Scientist: The target is the cystatin domain of multicystatin from potato, Solanum tuberosum.

Target sequence: KTGGIINVPNPNSPEFQDLARFAVQDYNNTQNAHLEFVENLNVKEQLVSGMMYYITLAATDAGNKKEYEAKIWVKEWEDFKKVIDFKLVGNDSAK

Starting nanobody, numbered sequentially along the chain: QVQLQESGGGLVQAGGSLRLSCAASGNTSGLRLFGWYRQAPGKEREFVAAIIVNGATEYADSVKGRFTISRDNAKNTVYLQMNSLKPEDTAVYYCASGLRRYWGQGTQVTVSS

Predicted complex (target, then binder):
């Protein structure tokens, strides 16, 4: 029950924006941070026991737009989701 | 922008069968999983069956062996074949997708003894 990692079309659909906001809120709560979600840049998925989503997103950190990658495990039928990893992967202003 | 429309509910005698349909329309390219849920009066909504974009399926223990979920990718339609129906299967059945963001209006299934 193993799948490769593939791109999901329409990464800024409302459901993936909601999932990204969940990850940003989780990060803010656990790190006592104040990131503000802006938009998704890319969503990838991998079939596991459920679905693993890899979301590349933009969020502002004290007014500076930065890029992050969130790894979220979802079992939709159990209404379960868990942020597995959340990390800074780029500074949007560096471009 | 996604709409889900259930159909196929009705009244059926115990031991009978029904086939539910869930048609998806709108911006459906991001939908990766469809699920069927049901809610009887005064009870919490419960999971029934799910089908993932790759065809993998999941079922609640209470319906295994009696219900079958399937999909027609060309029609963006998901089906729930319900066999050997029991009075306790009486509920409003809902289709959901989009990480449970999108729900249909529900279709009533009533199983008489």
């Amino acid at each position: 029950k193993t799948g490769g990692i593939i791109n999901v079309p329409n990464p800024n659909s409302p459901e993936f924006q909601d999932l990204a906001r969940f990850a940003v809120q989780d990060y803010n709560n656990t790190q006592n941070a104040h990131l503000e979600f802006v938009e998704n840049l890319n969503v990838k998925e991998q079939l596991v026991s459920g679905m693993m989503y890899y979301i590349t997103l933009a969020a502002t950190d004290a007014g500076n737009k930065k890029e992050y990658e969130a790894k979220i495990w979802v079992k939709e039928w159990e209404d379960f989701k868990k942020v597995i990893d959340f990390k800074l992967v780029g500074n949007d202003s560096a471009k | 922008q996604v709409q889900l429309q259930e159909s196929g509910g009705g009244l059926v005698q115990a031991g009978g069968s029904l086939r539910l349909s869930c048609a998806a329309s709108g911006n459906t390219s991001g939908l990766r999983l469809f699920g069927w849920y049901r809610q009887a009066p005064g009870k919490e909504r419960e999971f029934v069956a799910a089908i993932i974009v790759n065809g993998a399926t999941e079922y609640a223990d209470s319906v295994k062996g009696r219900f079958t979920i399937s999909r027609d990718n060309a029609k963006n339609t998901v089906y729930l074949q319900m066999n050997s129906l029991k009075p306790e299967d009486t509920a409003v059945y809902y289709c959901a997708s989009g990480l449970r963001r999108y729900w249909g209006q529900g279709t009533q299934v009533t199983v008489s003894s």

Colleague: All the structures and binding outcomes here are predicted by computation, and none is measured.

Scientist: The first trial is L33I+R100G. The binder's Leu33, in CDR1, rests against target Glu76 and Trp77. Its Arg100, in CDR3, hydrogen-bonds to target Glu76 and touches Asp79. What happens?

Colleague: Predicted affinity falls, so the starting design remains the parent sequence. Ile33 contacts target Met51 instead, and Gly100 keeps only a backbone hydrogen bond to target Glu76. Removing arginine from an acidic loop may be costly, but either replacement could be responsible.

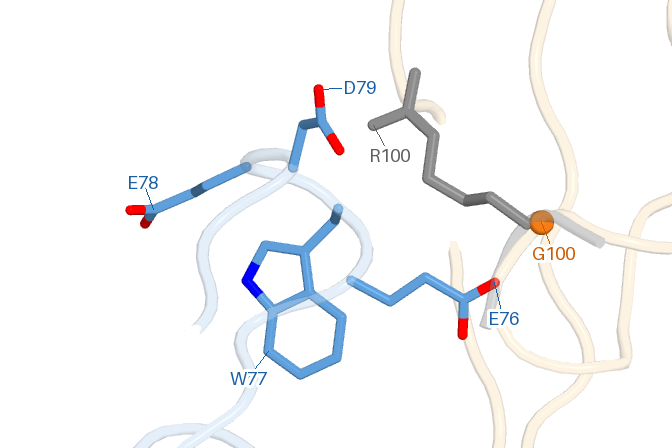
R100G is shown near target Glu76, Trp77, Glu78 and Asp79, with the old side chain gray, the new one orange and target residues blue. Each close-up shows one of several predicted models, with close polar atoms joined by dashes; the text goes by what most predictions agree on, which may be fewer bonds.

Scientist: What about L33K, putting a positive charge where leucine meets target Glu76 and Trp77?

Colleague: It is expected to reduce affinity and is dropped. Lys33 forms a salt bridge with target Glu76 but loses Trp77. The charge pair apparently cannot make up for nonpolar contact with the indole ring.

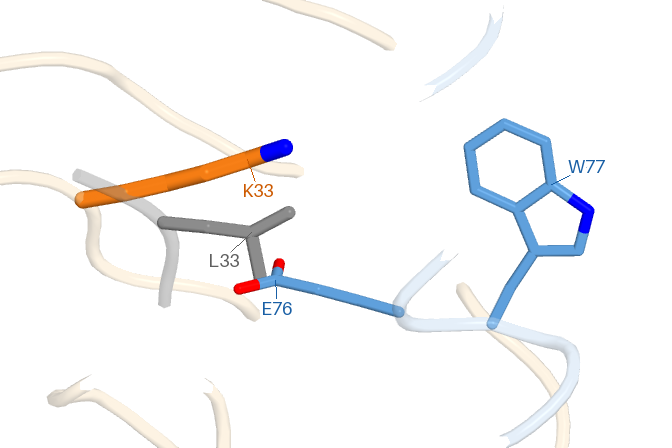
L33K is shown with target Glu76 and Trp77.

Scientist: Next is L33Y+Y102R, changing that same leucine and CDR3's Tyr102, which only grazes target Pro14 and Glu15.

Colleague: Predicted affinity falls sharply, and the parent sequence stays. The variant cannot be placed reliably on the target, so there are no contacts to interpret. Tyrosine might be too bulky at 33, but the replacements cannot be judged separately.

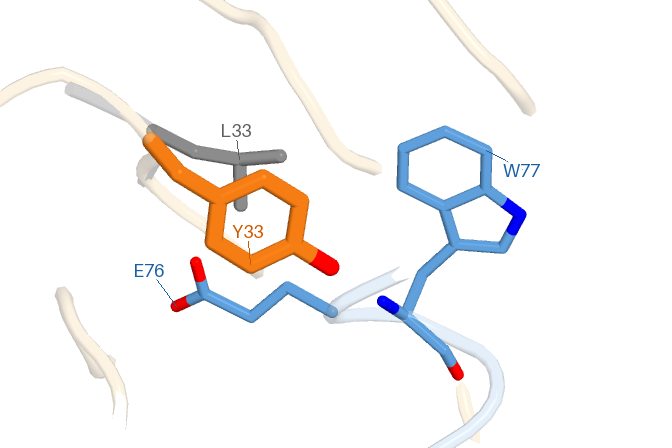
L33Y is shown near target Glu76 and Trp77, with the variant laid onto the earlier design's pose.

Scientist: And N54R in CDR2, where the asparagine hardly reaches target Leu47?

Colleague: Predicted affinity rises, and N54R enters the parent sequence. Arg54 lies against target Ile6, while binder Ser29 gains a hydrogen bond to target Asn10. The longer side chain probably reaches surface that asparagine could not.

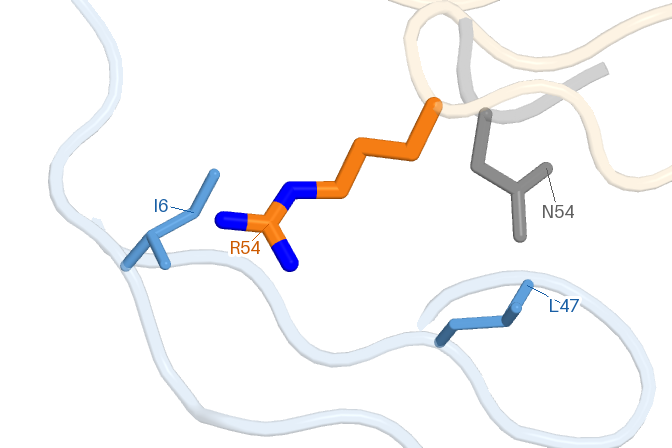
N54R is shown with target Ile6 and Leu47.

Scientist: Then comes G30S+L99F. Gly30 in CDR1 skims target Pro9, Asn10, Glu15 and Phe16. Leu99 in CDR3 sits against target Glu15, Phe16, Leu19 and Tyr53, with a backbone hydrogen bond to Glu76.

Colleague: The pair is expected to enhance affinity, and both are carried forward. Ser30 hydrogen-bonds to target Ser13 and Glu15 and touches Phe16, although binder Ser29 loses its bond to target Asn10. Phe99 retains leucine's packing partners and adds target Val74, and binder Tyr102 settles against target Glu15. A hydroxyl among polar groups and a ring in a largely hydrophobic pocket could each help.

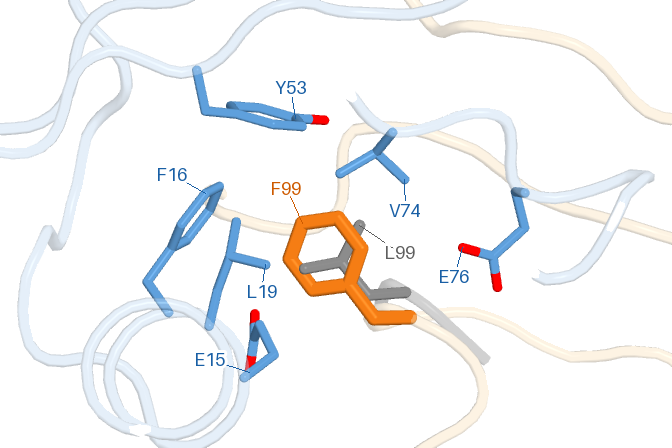
L99F is shown with target Glu15, Phe16, Leu19, Tyr53, Val74 and Glu76.

Scientist: How does R32L+E58R fare? Arg32 in CDR1 touches target Val8, Phe16 and Tyr53 and forms a salt bridge with Glu45. Glu58 in CDR2 leans on target Trp77.

Colleague: Predicted affinity is essentially unchanged, so neither is adopted. Leu32 contacts target Glu45 and Tyr53 without the salt bridge, and Arg58 still meets target Trp77. Neither original charge seems essential, though opposing effects could cancel.

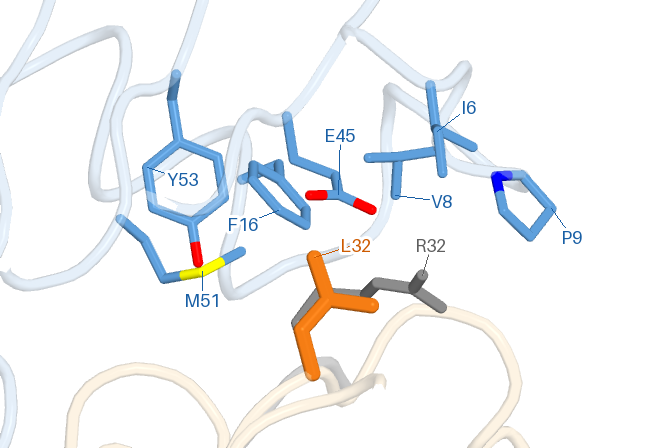
R32L is shown with target Val8, Phe16, Glu45 and Tyr53 among its neighbors.

Scientist: S30T adds a methyl group to the serine that hydrogen-bonds to target Ser13 and Glu15 and touches Phe16. What does that do?

Colleague: It is expected to reduce affinity greatly, and serine stays. Thr30 keeps the bond to target Glu15 and touches Asn10, Ser13 and Phe16, but no longer hydrogen-bonds to Ser13. The methyl may push the hydroxyl out of position in a tight space.

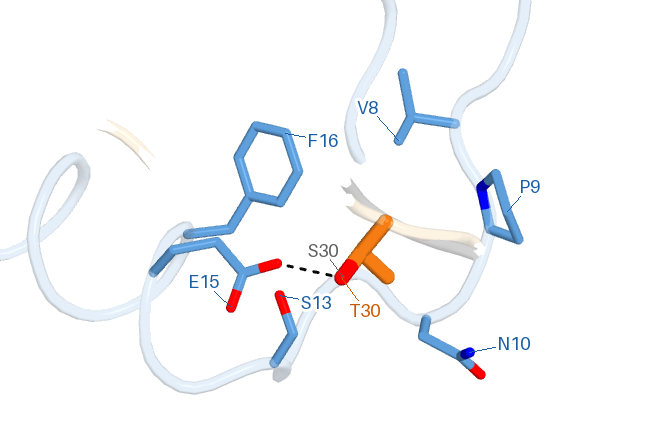
S30T is shown with target Asn10, Ser13, Glu15 and Phe16.

Scientist: What about L33V, shortening the leucine against target Glu76 and Trp77?

Colleague: Predicted affinity rises, so Val33 joins the parent sequence. It keeps both contacts. Binder Ala50 and Ile52 now also meet target Trp77, with Ile52 leaving target Met51, and binder Gly98 gains a backbone hydrogen bond to target Glu76. The smaller nonpolar side chain seems to let its neighbors close around this target loop.

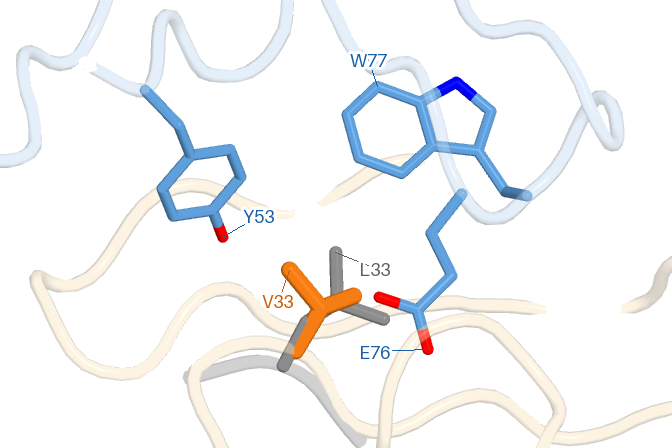
L33V is shown with target Tyr53, Glu76 and Trp77.

Scientist: Next is R32I+A56Y. Arg32 still has its salt bridge to target Glu45 and its contacts with Val8, Phe16 and Tyr53. Ala56 in CDR2 touches target Leu47.

Colleague: Expected affinity stays about level, and the parent sequence is retained. Ile32 keeps target Val8 and Phe16, while Tyr56 finds no partner beyond target Leu47. Binder Ile52 and Val53 gain target Met51, but binder Arg54 loses a hydrogen bond it had acquired to the backbone of target Gly4. Gains and losses plausibly balance.

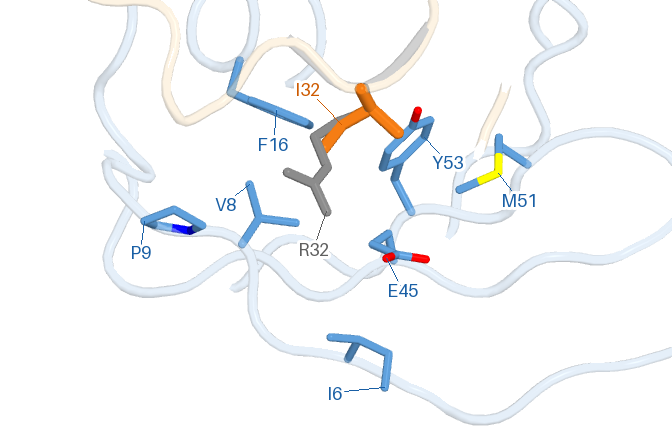
R32I is shown with target Val8, Phe16, Glu45 and Tyr53.

Scientist: And R32N+R101P? That changes the same Arg32 along with CDR3's Arg101, which touches target Pro14 and Glu15 and forms a salt bridge with Asp18.

Colleague: Predicted affinity falls steeply, and both are discarded. No dependable bound arrangement emerges. Proline would remove a salt bridge and constrain the CDR3 backbone, while asparagine offers little nonpolar surface, but the individual effects are unknown.

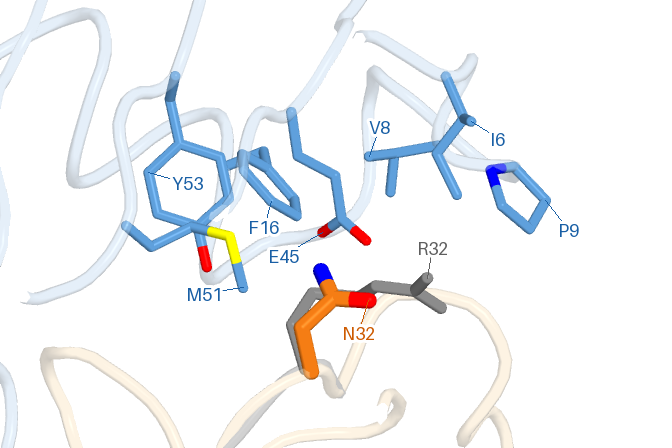
R32N is shown near target Val8, Phe16, Glu45 and Tyr53, with the variant laid onto the earlier design's pose.

Scientist: A50L+G98W enlarges two small residues. Ala50 in CDR2 touches target Trp77, and Gly98 in CDR3 makes the backbone hydrogen bond to target Glu76.

Colleague: Together they are expected to reduce affinity substantially, so neither is kept. Leu50 contacts target Glu76 and Trp77. Trp98 reaches target Glu15, Phe16 and Tyr53, but its backbone bond is gone. Binder Ser30 also loses its bond to target Ser13 and its contact with Phe16. The added bulk probably displaces well-seated neighbors.

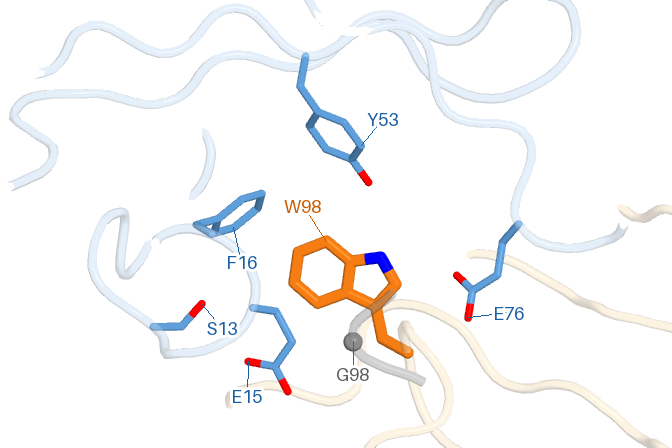
G98W is shown with target Ser13, Glu15, Phe16, Tyr53 and Glu76.

Scientist: What of S30F, putting a ring in place of the hydroxyl that bonds to target Ser13 and Glu15?

Colleague: There is a large fall in predicted affinity, and Ser30 remains. Phe30 touches target Asn10, Ser13, Glu15 and Phe16 but makes neither hydrogen bond, and binder Arg32 loses target Phe16 and Tyr53. Together with threonine, this suggests a site with little room beyond a serine.

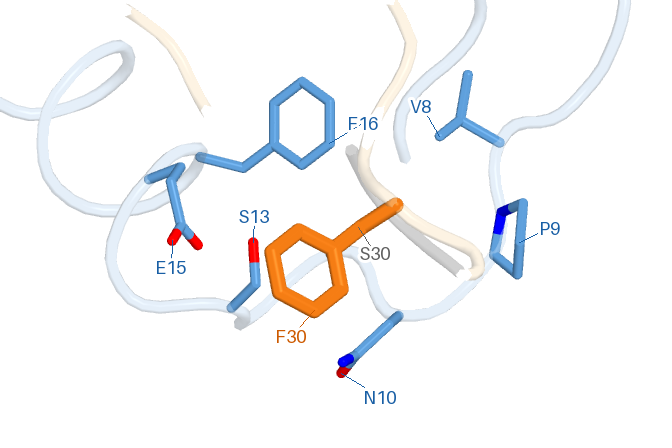
S30F is shown with target Asn10, Ser13, Glu15 and Phe16.

Scientist: Now G98D+Y102K. Gly98 bonds through its backbone to target Glu76, and Tyr102 by now both touches and hydrogen-bonds to target Glu15.

Colleague: Predicted affinity falls heavily, leaving the parent sequence as it is. The modelled placement is too uncertain to read. Aspartate could be repelled by target Glu76, and lysine lacks tyrosine's ring, but either explanation is conjecture.

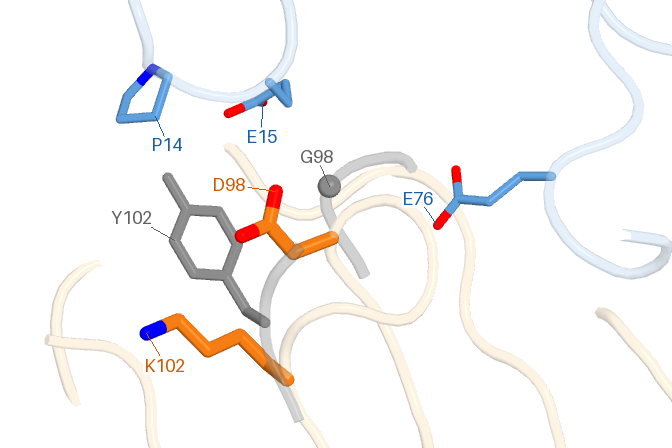
G98D+Y102K is shown with target Pro14, Glu15 and Glu76.

Scientist: And Y102T alone, changing that partner of target Glu15 to a shorter residue with a hydroxyl?

Colleague: That is expected to reduce affinity markedly and is set aside. Thr102 has no persistent contact with the target. Binder Arg54 also loses target Gly4 and Ile6, and binder Arg32 loses target Tyr53. Tyrosine's reach probably matters, both for meeting the glutamate and for steadying the wider interface.

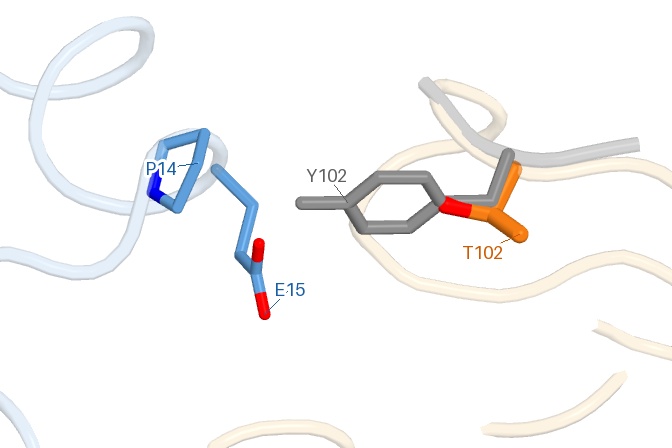
Y102T is shown with target Pro14 and Glu15.

Scientist: F99W enlarges the ring lying among target Glu15, Phe16, Leu19, Tyr53 and Val74, at a position whose backbone bonds to target Glu76. How does it do?

Colleague: Predicted affinity falls a long way, so Phe99 stays. Trp99 keeps all those contacts and adds a hydrogen bond to the backbone of target Glu15. However, binder Gly98 loses its bond to target Glu76, and binder Arg32 loses target Phe16. The indole may overfill the pocket, though the contacts only partly explain so large a loss.

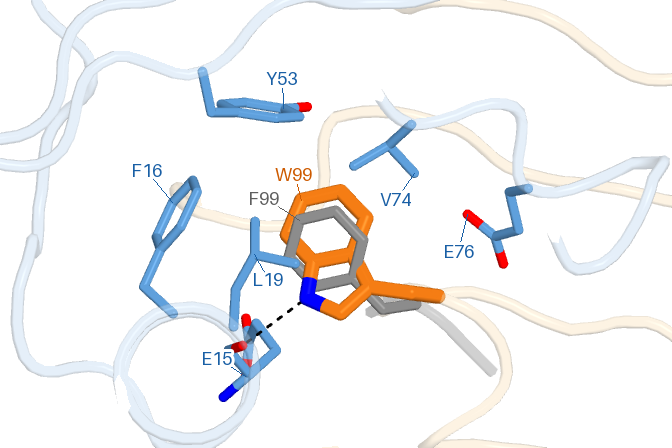
F99W is shown with target Glu15, Phe16, Leu19, Tyr53, Val74 and Glu76.

Scientist: S30G+F99L restores two starting residues, replacing the serine bonded to target Ser13 and Glu15 and the phenylalanine in that pocket.

Colleague: The reversal is expected to reduce affinity and is not kept. Gly30 makes only glancing contact, and Leu99 reaches neither target Tyr53 nor Val74. The serine and phenylalanine pair thus appears useful with Val33 present too, though their shares remain unresolved.

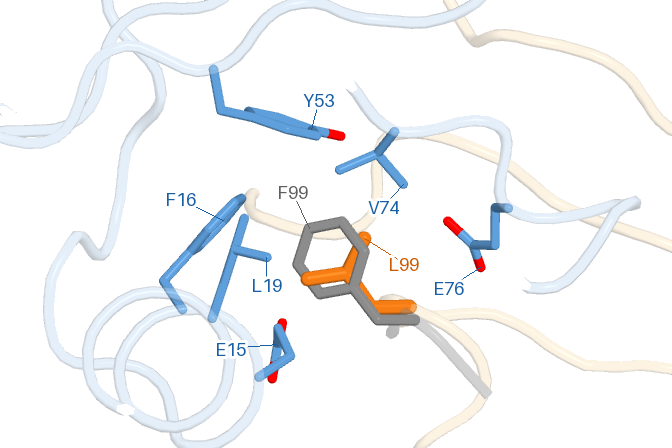
F99L is shown with target Glu15, Phe16, Leu19, Tyr53, Val74 and Glu76.

Scientist: What does R32I do by itself, replacing the arginine that pairs with target Glu45 and touches Val8, Phe16 and Tyr53?

Colleague: Predicted affinity hardly moves, and Arg32 is retained. Ile32 again touches target Val8 and Phe16, and binder Ile52 and Val53 again gain target Met51. The salt bridge looks dispensable when nonpolar contacts compensate, and A56Y apparently added little earlier.

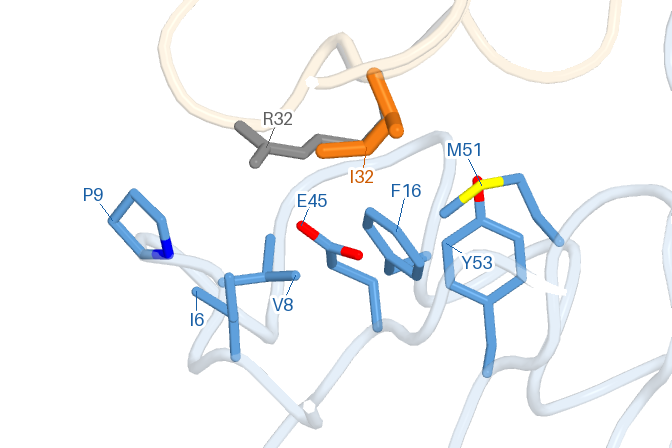
R32I is shown with target Val8, Phe16, Met51 and Glu45.

Scientist: And R32Y, with an aromatic ring replacing that arginine beside target Val8, Phe16, Glu45 and Tyr53?

Colleague: Predicted affinity falls, and the replacement is dropped. Tyr32 touches target Val8, Phe16 and Glu45 without a salt bridge. Binder Ser30 trades its bonds to target Ser13 and Glu15 for one to the backbone of Asn10. Since isoleucine also lacks the salt bridge, the likelier cause is the rigid ring disturbing CDR1.

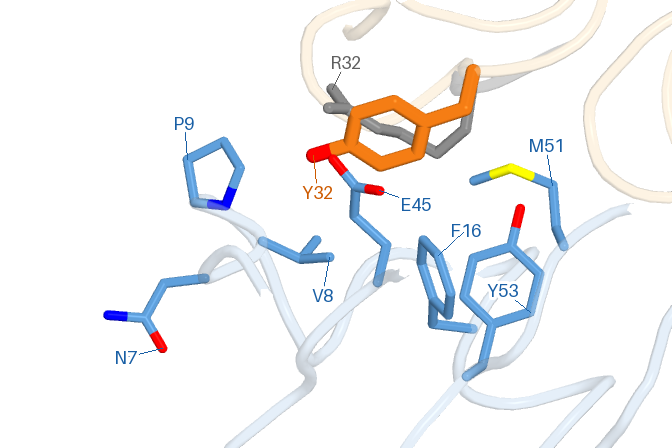
R32Y is shown with target Val8, Pro9, Phe16, Glu45 and Tyr53.

Scientist: Which design comes out best overall?

Colleague: The one carrying G30S+L33V+N54R+L99F. Its predicted affinity is far above that of the starting design, and its interface is modelled with confidence.

Its sequence is: QVQLQESGGGLVQAGGSLRLSCAASGNTSSLRVFGWYRQAPGKEREFVAAIIVRGATEYADSVKGRFTISRDNAKNTVYLQMNSLKPEDTAVYYCASGFRRYWGQGTQVTVSS

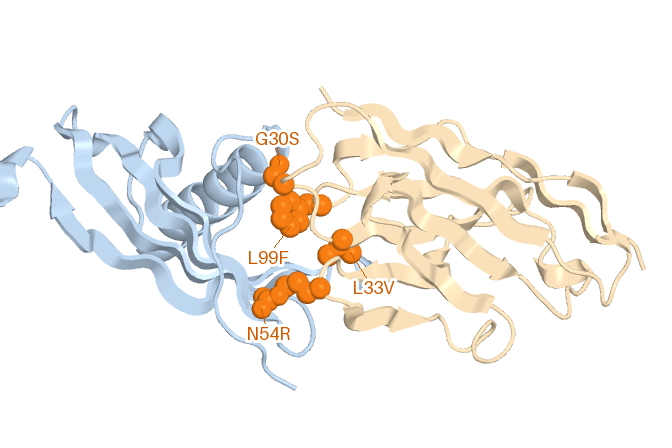
The whole final complex is shown with the target pale blue, the binder pale orange and side chains that differ from the start as orange spheres.

Scientist: So what does this target want from a binder?

Colleague: The predictions favor close fit over added bulk. Binder position 99 suits phenylalanine, in the pocket formed by target Glu15, Phe16, Leu19, Tyr53 and Val74. Target Trp77 is best met by a compact valine at binder position 33, alongside binder Phe47, Ala50, Ile52 and Glu58, while the backbones of binder residues 98 to 100 hydrogen-bond to target Glu76.

Around target Glu15, the predictions favor a small hydroxyl at binder position 30 and tyrosine's long reach at 102. Binder Arg54 spans target Gly4, Ile6 and Glu45. Binder Arg100 and Arg101 pair with target Asp79 and Asp18, respectively, although neither was changed alone. Binder position 32 accepts arginine or isoleucine about equally.

The predictions argue against threonine or phenylalanine at binder position 30, tyrosine at 32, lysine at 33, tryptophan at 99 and threonine at 102. Replacing Gly98 also looks risky, though it was only tried in pairs. Above all, avoid gaining a new salt bridge or ring contact at the cost of the packing and hydrogen bonds around it.